Side-chain swaps in a nanobody designed against an Oscillospiraceae lysozyme

An arginine, one residue from the end of the chain, marked the binding site on the target, a lysozyme from Oscillospiraceae. Its strand lay beside an alanine-rich helical face and an N-terminal loop.

Target sequence: MDVLLENGDIVCGRDGTPVMIGGARELAQRAAIRLAVRRGSLPHDPSFGSELYRLPAAGGQAARDERALAYARRALAPLPQARVAAARSEWDAQNSRLAVRVTLDLGGEQAGLEVRI

Starting nanobody: QLQLVESGGGLVQPGGSLRLSCEASGFIFSTSNMGWYRQAPGKQRELVAFIYSSGSTKYADSVKGRFTISRDNAKNTVYLQMNSLRPEDTAIYYCAKVVDLAGEDVTVTIFYWGKGTPVTVSS

A model of the two together, with the target as the first chain:
């Protein structure tokens, strides 16, 4: 699956047909993409994305969670309607991946995002 | 506009039954994957049962054979039938709409949570 970012909409169809979404769902999806994209990887928008990939696999849980929160807040600063309320991280040694769960407040609605790095 | 409204929770004795309902609005329900999750005090929220838009289901090992998830697309409702309840099933139960987004190097899952319905199993 490939995510298209050129006009702020996400295409999520099996046949490639655009799916239109708005409100909290659009905010959550835009937030998810900003957390998933590596900051600096887009040559013409190098500030887009997150630094979550820099989180250490080892080290203290509390320090990693605090850093995850700061990275998520920086990545979502351009989306002020999507306030980051919390971040937690959990290392999955079996799959060598870090799971970062971010809690979003979307103007009275809540969403969870889980990013696996 | 997305709303998930849980109901049916309460206090029940061990061995009893409850049926949870989650009415959904503000999205296309019939194409959505839905789940029931639970959170006990001091613990992380965990999957209880999951139902794909296709109708296929998955269950946590701890509830297999006792809980049944189902959906009624005409009513935009997902259900959790909970039988043979045990004290360890005590938790707040959350309905969720679950959306998986896949990237090249990163997997992202979006959870849209209801407000939760408390279930207490005690004698």
């Amino acid at each position: 699956m490939d995510v298209l970012l050129e006009n702020g909409d996400i295409v999520c169809g099996r046949d490639g047909t655009p799916v239109m979404i708005g409100g909290a769902r659009e905010l959550a999806q835009r937030a998810a993409i900003r957390l998933a994209v590596r900051r600096g990887s887009l040559p013409h928008d190098p500030s887009f994305g997150s630094e979550l990939y820099r989180l250490p696999a080892a080290g203290g849980q509390a320090a990693r969670d605090e850093r995850a929160l700061a990275y998520a807040r920086r990545a979502l600063a351009p989306l002020p309607q999507a306030r980051v309320a919390a971040a937690r991280s959990e290392w999955d040694a079996q799959n060598s991946r870090l799971a970062v769960r971010v809690t979003l407040d979307l103007g009275g609605e809540q969403a969870g995002l889980e990013v696996r790095i | 506009q997305l709303q998930l409204v849980e109901s049916g929770g309460g206090l029940v004795q061990p061995g009893g039954s409850l049926r949870l309902s989650c009415e959904a609005s503000g999205f296309i329900f019939s194409t959505s994957n839905m789940g029931w999750y639970r959170q006990a005090p001091g613990k992380q929220r965990e999957l209880v049962a999951f139902i794909y838009s296709s109708g296929s289901t998955k269950y946590a090992d701890s509830v297999k054979g006792r809980f049944t998830i189902s959906r009624d697309n005409a009513k935009n409702t997902v259900y959790l039938q909970m039988n043979s309840l045990r004290p360890e099933d005590t938790a707040i139960y959350y309905c969720a709409k679950v959306v998986d987004l896949a990237g090249e190097d990163v997997t992202v899952t979006i959870f849209y949570w209801g407000k939760g319905t408390p279930v207490t199993v005690s004698s």

All structures and binding effects came from computation, not measurement. Numbering was sequential along each chain rather than by an antibody scheme.

Initially, the binder's CDR3 loop paired with the target strand through backbone hydrogen bonds to Gly112, Glu114 and that arginine, Arg116. Each design was built on, and compared with, the best so far, termed the working design. Swapped residues belonged to the binder and lay in CDR3 unless noted.

The first design carried V108M+T109E. Val108 had rested against target Ala32, Ala36 and Val115, and Thr109 had paired with the Glu114 backbone. Incorporating these swaps was predicted to reduce affinity, and the starting design was kept. No reliable pose emerged. Methionine may have crowded the helix, or glutamate may have repelled target Glu114.

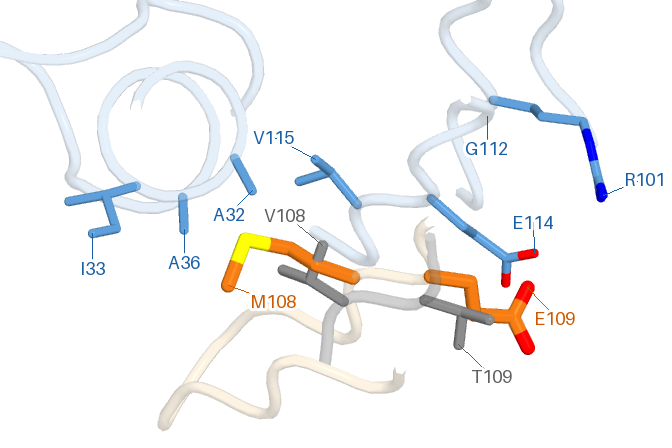
V108M+T109E near target Ala32, Ala36 and Glu114, with old side chains gray, new ones orange and target residues blue. In every panel, a dashed line is a polar contact in that particular model; a bond that most other predictions lack is treated as absent in the text.

In I28T+T107G, Ile28 of CDR1 had made no lasting contact, whereas Thr107 had paired with the backbone of target Arg116. Predicted binding improved, and this became the working design. Gly107 kept the pairing and Thr28 remained unengaged. Binder Thr109 gained a hydrogen bond to target Arg116, while binder Val106 left target Ala36. Glycine may have let the strand settle, although its effect was not isolated.

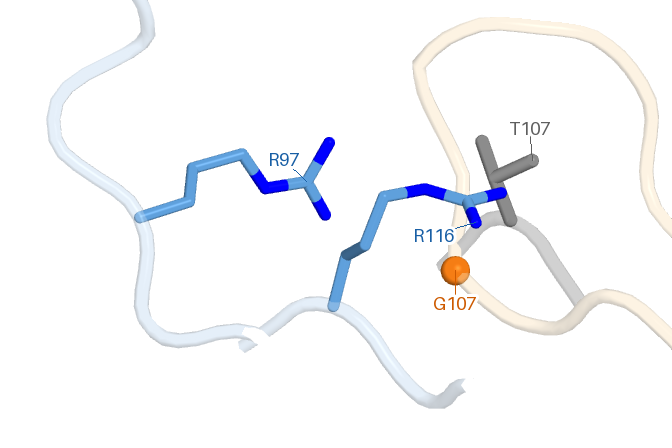
T107G beside target Arg97 and Arg116.

G26Q+V108W replaced Gly26 of CDR1, which had grazed target Arg25, and Val108, which had met target Ala32, Ala36 and Val115. The pair amounted to a large predicted loss for binding. The binder could not be placed with confidence, plausibly because tryptophan exceeded the space between helix and strand.

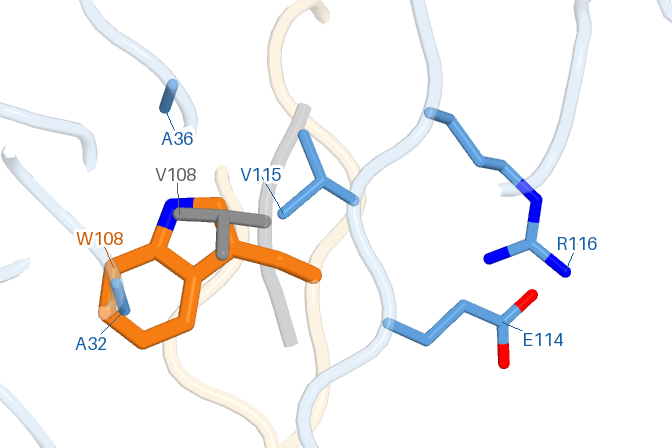
V108W among target Ala32, Ala36 and Val115.

Before V99H+L101R, Val99 had leaned on target Glu6, and Leu101 had contacted target Leu5 and Gln29 while bonding to the Gly8 backbone. Incorporating the swaps was predicted to reduce affinity sharply. The complex was left uncertain. Two nonpolar side chains had become polar, probably raising the cost of shedding water against the target loop.

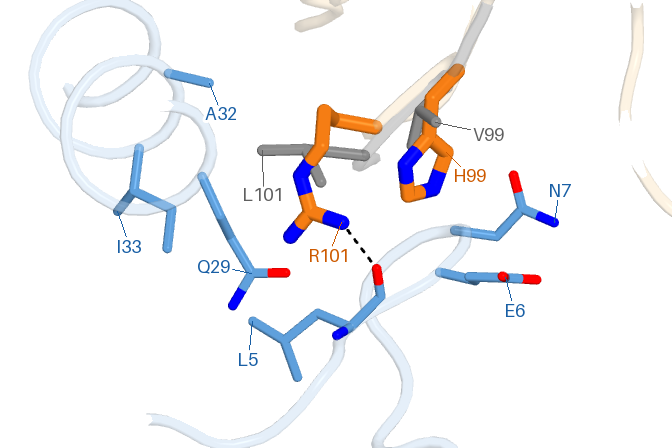
V99H+L101R near target Leu5, Glu6 and Gln29.

V106Y+I110T altered Val106, in slight contact with target Arg97 and Arg116, and Ile110, seated among target Ala28, Gln29, Ala32 and Leu113. Modelled binding deteriorated greatly, and no dependable arrangement was found. Threonine, smaller and more polar, probably filled the isoleucine's largely hydrophobic seat poorly, though the tyrosine may have contributed.

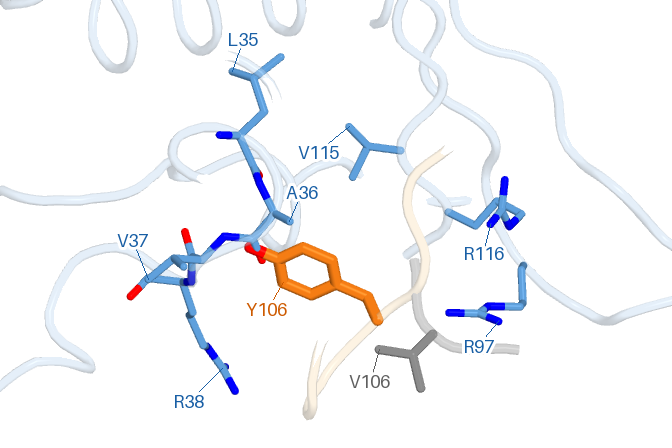
V106Y, laid onto the earlier pose, near target Ala36, Arg97 and Arg116.

A102S+G103N changed two small residues that had only brushed target Asn7 and Gly8. This was a computed gain for binding, and both swaps were carried forward. Ser102 hydrogen-bonded to target Arg116, whereas Asn103 found no stable partner. Binder framework Gln44 gained a bond to target Arg101, binder Val106 returned to target Ala36, and binder Val99 left target Glu6. The new hydroxyl offered a plausible but unseparated explanation.

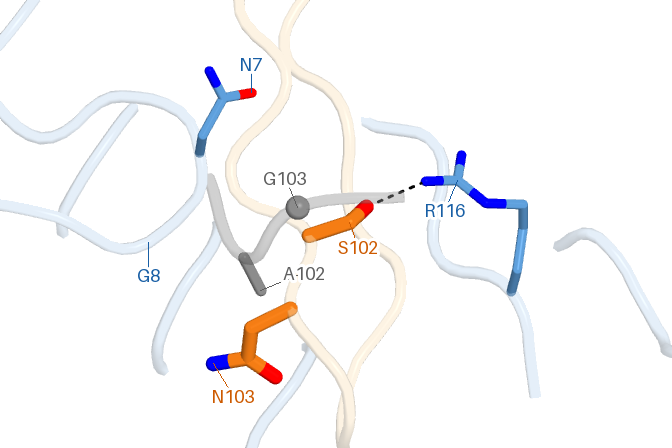
A102S+G103N with target Asn7, Gly8 and Arg116.

In G107V+I110P, Gly107 had paired with target Arg116, and Ile110 had lain between the target helix and Leu113. Incorporating the pair was expected to reduce affinity severely. No trustworthy pose resulted. Proline suits a paired strand poorly and would also have given up much of the isoleucine's packing.

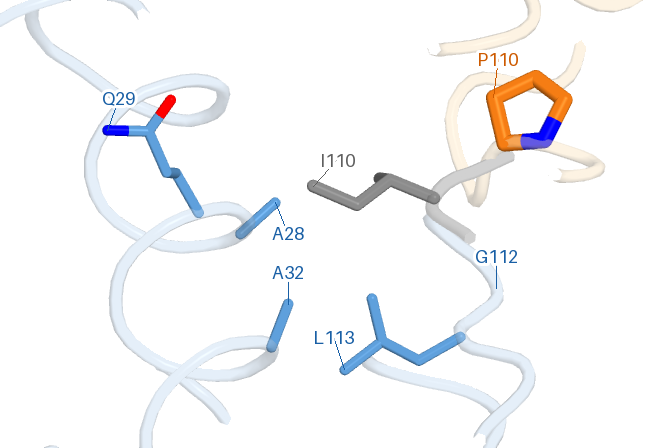
I110P, laid onto the earlier pose, among target Ala28, Gln29, Ala32 and Leu113.

F111D+Y112P replaced two aromatics: Phe111 had covered target Gly112 and bonded to its backbone, and Tyr112 had rested on target Arg25, Ala28 and Ala111. Predicted binding deteriorated markedly, leaving the binder's position unresolved. Losing both rings, with proline constraining the backbone, probably loosened this end of the strand.

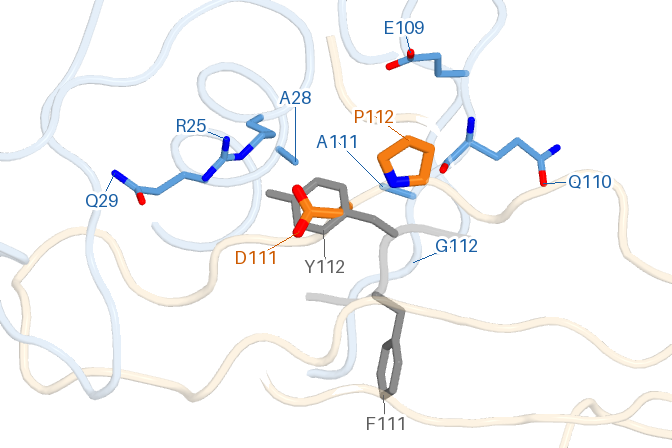
F111D+Y112P, laid onto the earlier pose, near target Arg25, Ala28 and Gly112.

V108I+F111P involved Val108, then against target Ala32 and Ala36, and Phe111, the partner of target Gly112. The calculations indicated a heavy loss for binding and gave no credible complex. Proline lacks the amide hydrogen used in strand pairing, making it the likelier cause, although isoleucine's extra bulk could not be excluded.

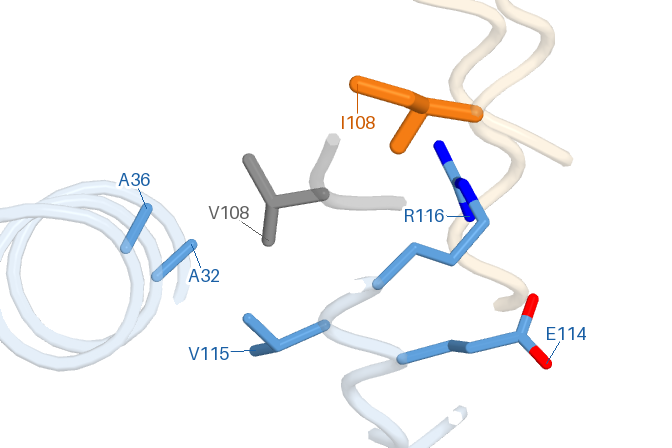
V108I, laid onto the earlier pose, near target Ala32, Ala36 and Val115.

Before L101N+T109Y, Leu101 had touched target Leu5, and Thr109 had hydrogen-bonded to target Arg116 and the Glu114 backbone. Incorporating these swaps was predicted to reduce affinity. Tyr109 kept the backbone bond and lay against both residues but lost the bond to Arg116. Asn101 only skimmed the target loop and Gln29. The lost leucine packing may have outweighed what the ring added.

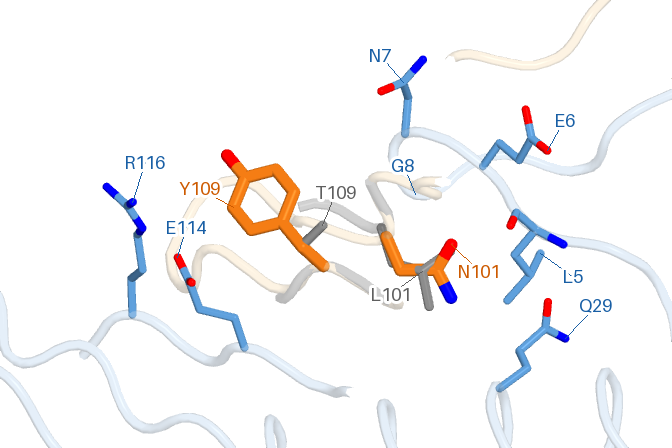
L101N+T109Y with target Leu5, Gln29, Glu114 and Arg116.

D100Q+E104D changed two acidic residues. Asp100 had formed a salt bridge with target Arg116 and a backbone bond with Asn7, while Glu104 had no regular partner. Computed binding deteriorated. Gln100 retained only the backbone bond and Asp104 stayed free, suggesting that the lost charge pairing mattered.

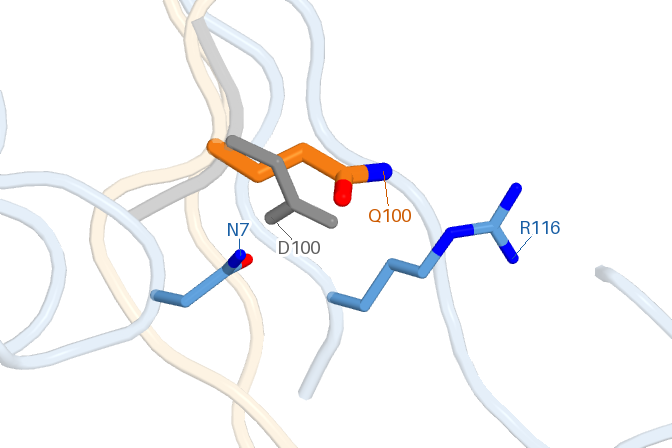
D100Q with target Asn7 and Arg116.

D100R+F111L exchanged Asp100, partner of target Asn7 and Arg116, and Phe111, which had lain over target Gly112. This represented a large modelled loss for binding. Both backbone bonds survived and leucine still covered the glycine, but the salt bridge disappeared, as did the bond from binder Gln44 to target Arg101. The introduced arginine probably repelled target Arg116.

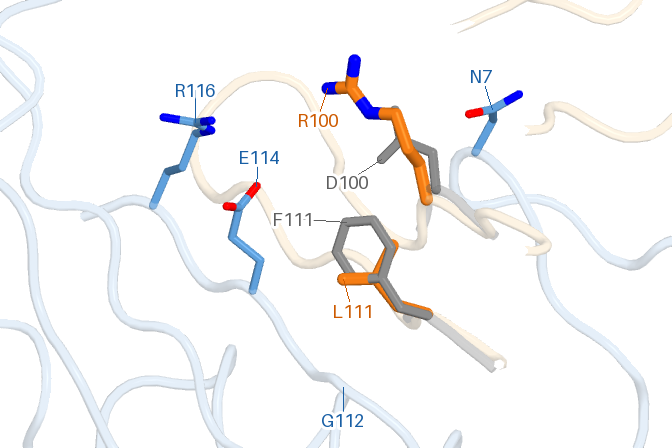
D100R+F111L near target Asn7, Gly112 and Arg116.

D100T+F111H revisited the same residues and their contacts with target Asn7, Arg116 and Gly112. Incorporating it was predicted to reduce affinity steeply, and no well-defined pose was obtained. Threonine could not supply the negative charge, and histidine may have been too polar a cover for the glycine.

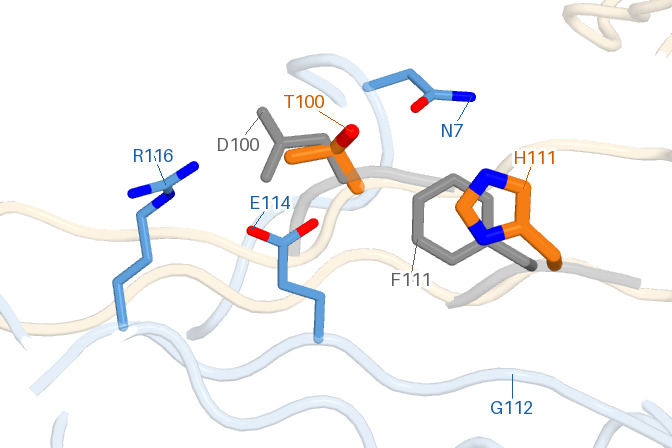
D100T+F111H near target Asn7, Gly112 and Arg116.

In G26D+D100R, Gly26 of CDR1 had just reached target Arg25, and Asp100 had engaged target Asn7 and Arg116. Predicted binding deteriorated strongly. Asp26 formed a salt bridge with target Arg25, but target Arg116 lost both its salt bridge and its backbone bond to binder Gly107. A peripheral ion pair apparently could not offset charge reversal beside the strand.

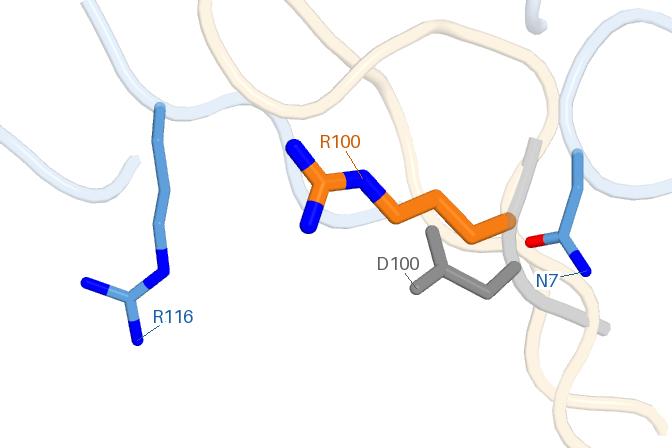
D100R beside target Asn7 and Arg116.

D100Q+G107K altered two partners of target Arg116, the salt-bridging Asp100 and the backbone-paired Gly107. The result was a major computed loss for binding. The binder adopted a different pose, with Lys107 contacting and pairing with target Glu114 instead, while Gln100 still bonded to target Asn7. A long cation, combined with loss of the acid, may have disfavored the original strand alignment.

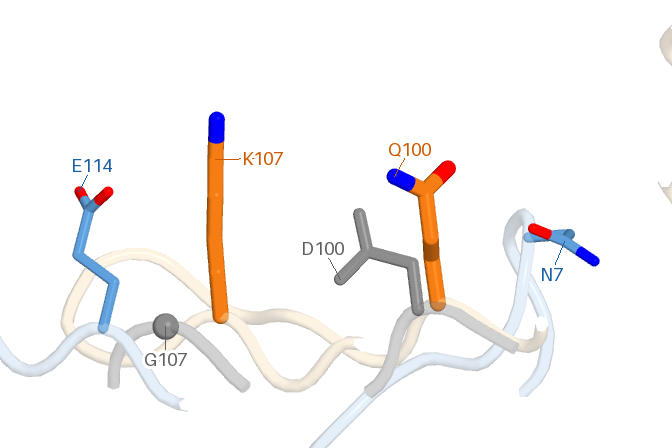
D100Q+G107K near target Asn7 and Glu114, with the old binder laid onto the new pose.

S102Y+T109K replaced two residues hydrogen-bonded to target Arg116; Thr109 had also paired with target Glu114. Incorporating the swaps was predicted to boost affinity, and both entered the working design. Tyr102 made backbone bonds to target Asn7 and Gly8, and binder Leu101 gained a backbone bond to Asn7 and contact with target Gln29. Lys109 kept its pairing and lay against Glu114, although binder Val106 and Val108 lost some helix contact. Closer loop pairing or charge complementarity could have explained the gain.

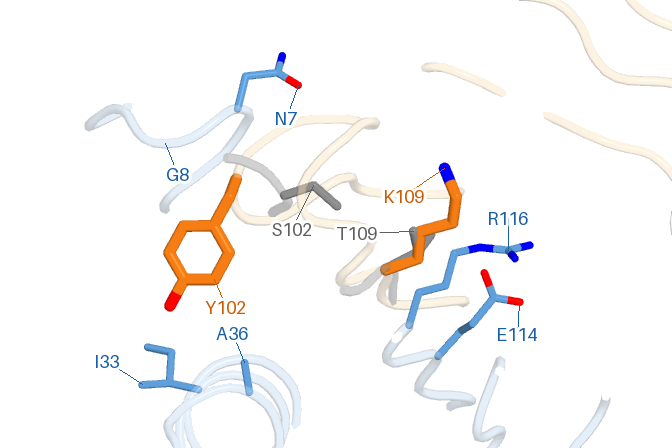
S102Y+T109K with target Asn7, Gly8, Glu114 and Arg116.

Before V106W+Y112E, the Val106 backbone had bonded to target Arg97, and Tyr112 had lain on target Arg25 and Ala28. Modelled binding deteriorated substantially. Trp106 kept the bond, but Glu112 scarcely reached Arg25, and binder Tyr102 lost its bond to target Asn7. Opposite charge seemed a poor substitute for aromatic packing, although tryptophan may have shared responsibility.

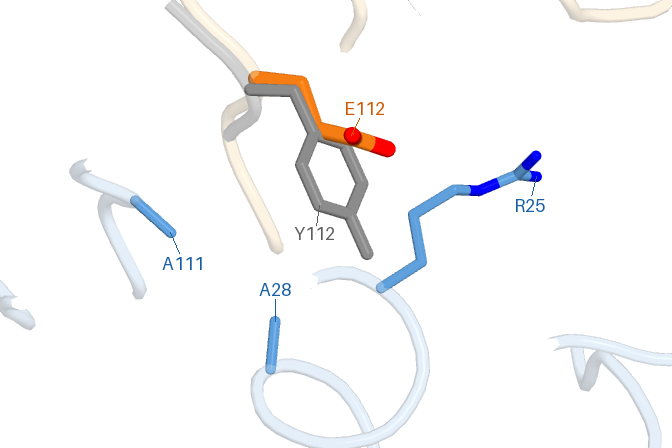
Y112E near target Arg25, Ala28 and Ala111.

Y102Q+G107Q changed Tyr102, backbone-bonded to target Asn7 and Gly8, and Gly107, paired with target Arg116. This was a large predicted loss for binding. Gln107 stayed paired, but Gln102 merely rested on Asn7, and binder Leu101 lost both backbone bonds to the target loop and its Gln29 contact. Either swap may have shifted CDR3 out of its loop pairing, which regained helix contacts did not repay.

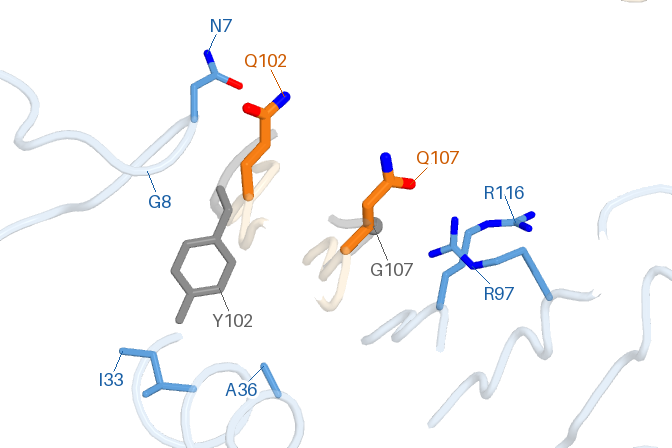
Y102Q+G107Q near target Asn7, Gly8, Arg97 and Arg116.

The best design overall carried I28T+A102Y+G103N+T107G+T109K relative to the start. It was predicted to bind far better, and its interface was modelled with confidence.

Final nanobody: QLQLVESGGGLVQPGGSLRLSCEASGFTFSTSNMGWYRQAPGKQRELVAFIYSSGSTKYADSVKGRFTISRDNAKNTVYLQMNSLRPEDTAIYYCAKVVDLYNEDVGVKIFYWGKGTPVTVSS

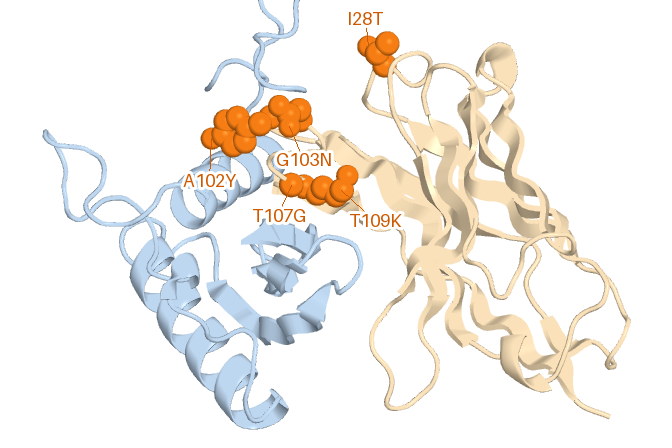
The whole final complex, with the target pale blue, the binder pale orange and side chains that differ from the start as orange spheres.

Because swaps came in pairs, preferences at single positions remained inferences. The predictions favored a CDR3 held by its backbone in two places: binder positions 107, 109 and 111 along target Arg116, Glu114 and Gly112, and positions 100 to 102 along target Asn7 and Gly8. Between these, they favored aliphatic binder residues, Leu101, Val108 and Ile110, against the alanine-rich helix, followed by aromatic rings at 111 and 112. Glycine suited binder position 107, tyrosine 102, and lysine 109, facing target Glu114. Aspartate was preferred at 100, although its salt bridge to target Arg116 was not evident in the final model. The predictions disfavored proline at binder positions 110 to 112, added bulk at 107 or 108, polar replacements for Leu101, Ile110 or Tyr112, and a neutral or positive residue at 100.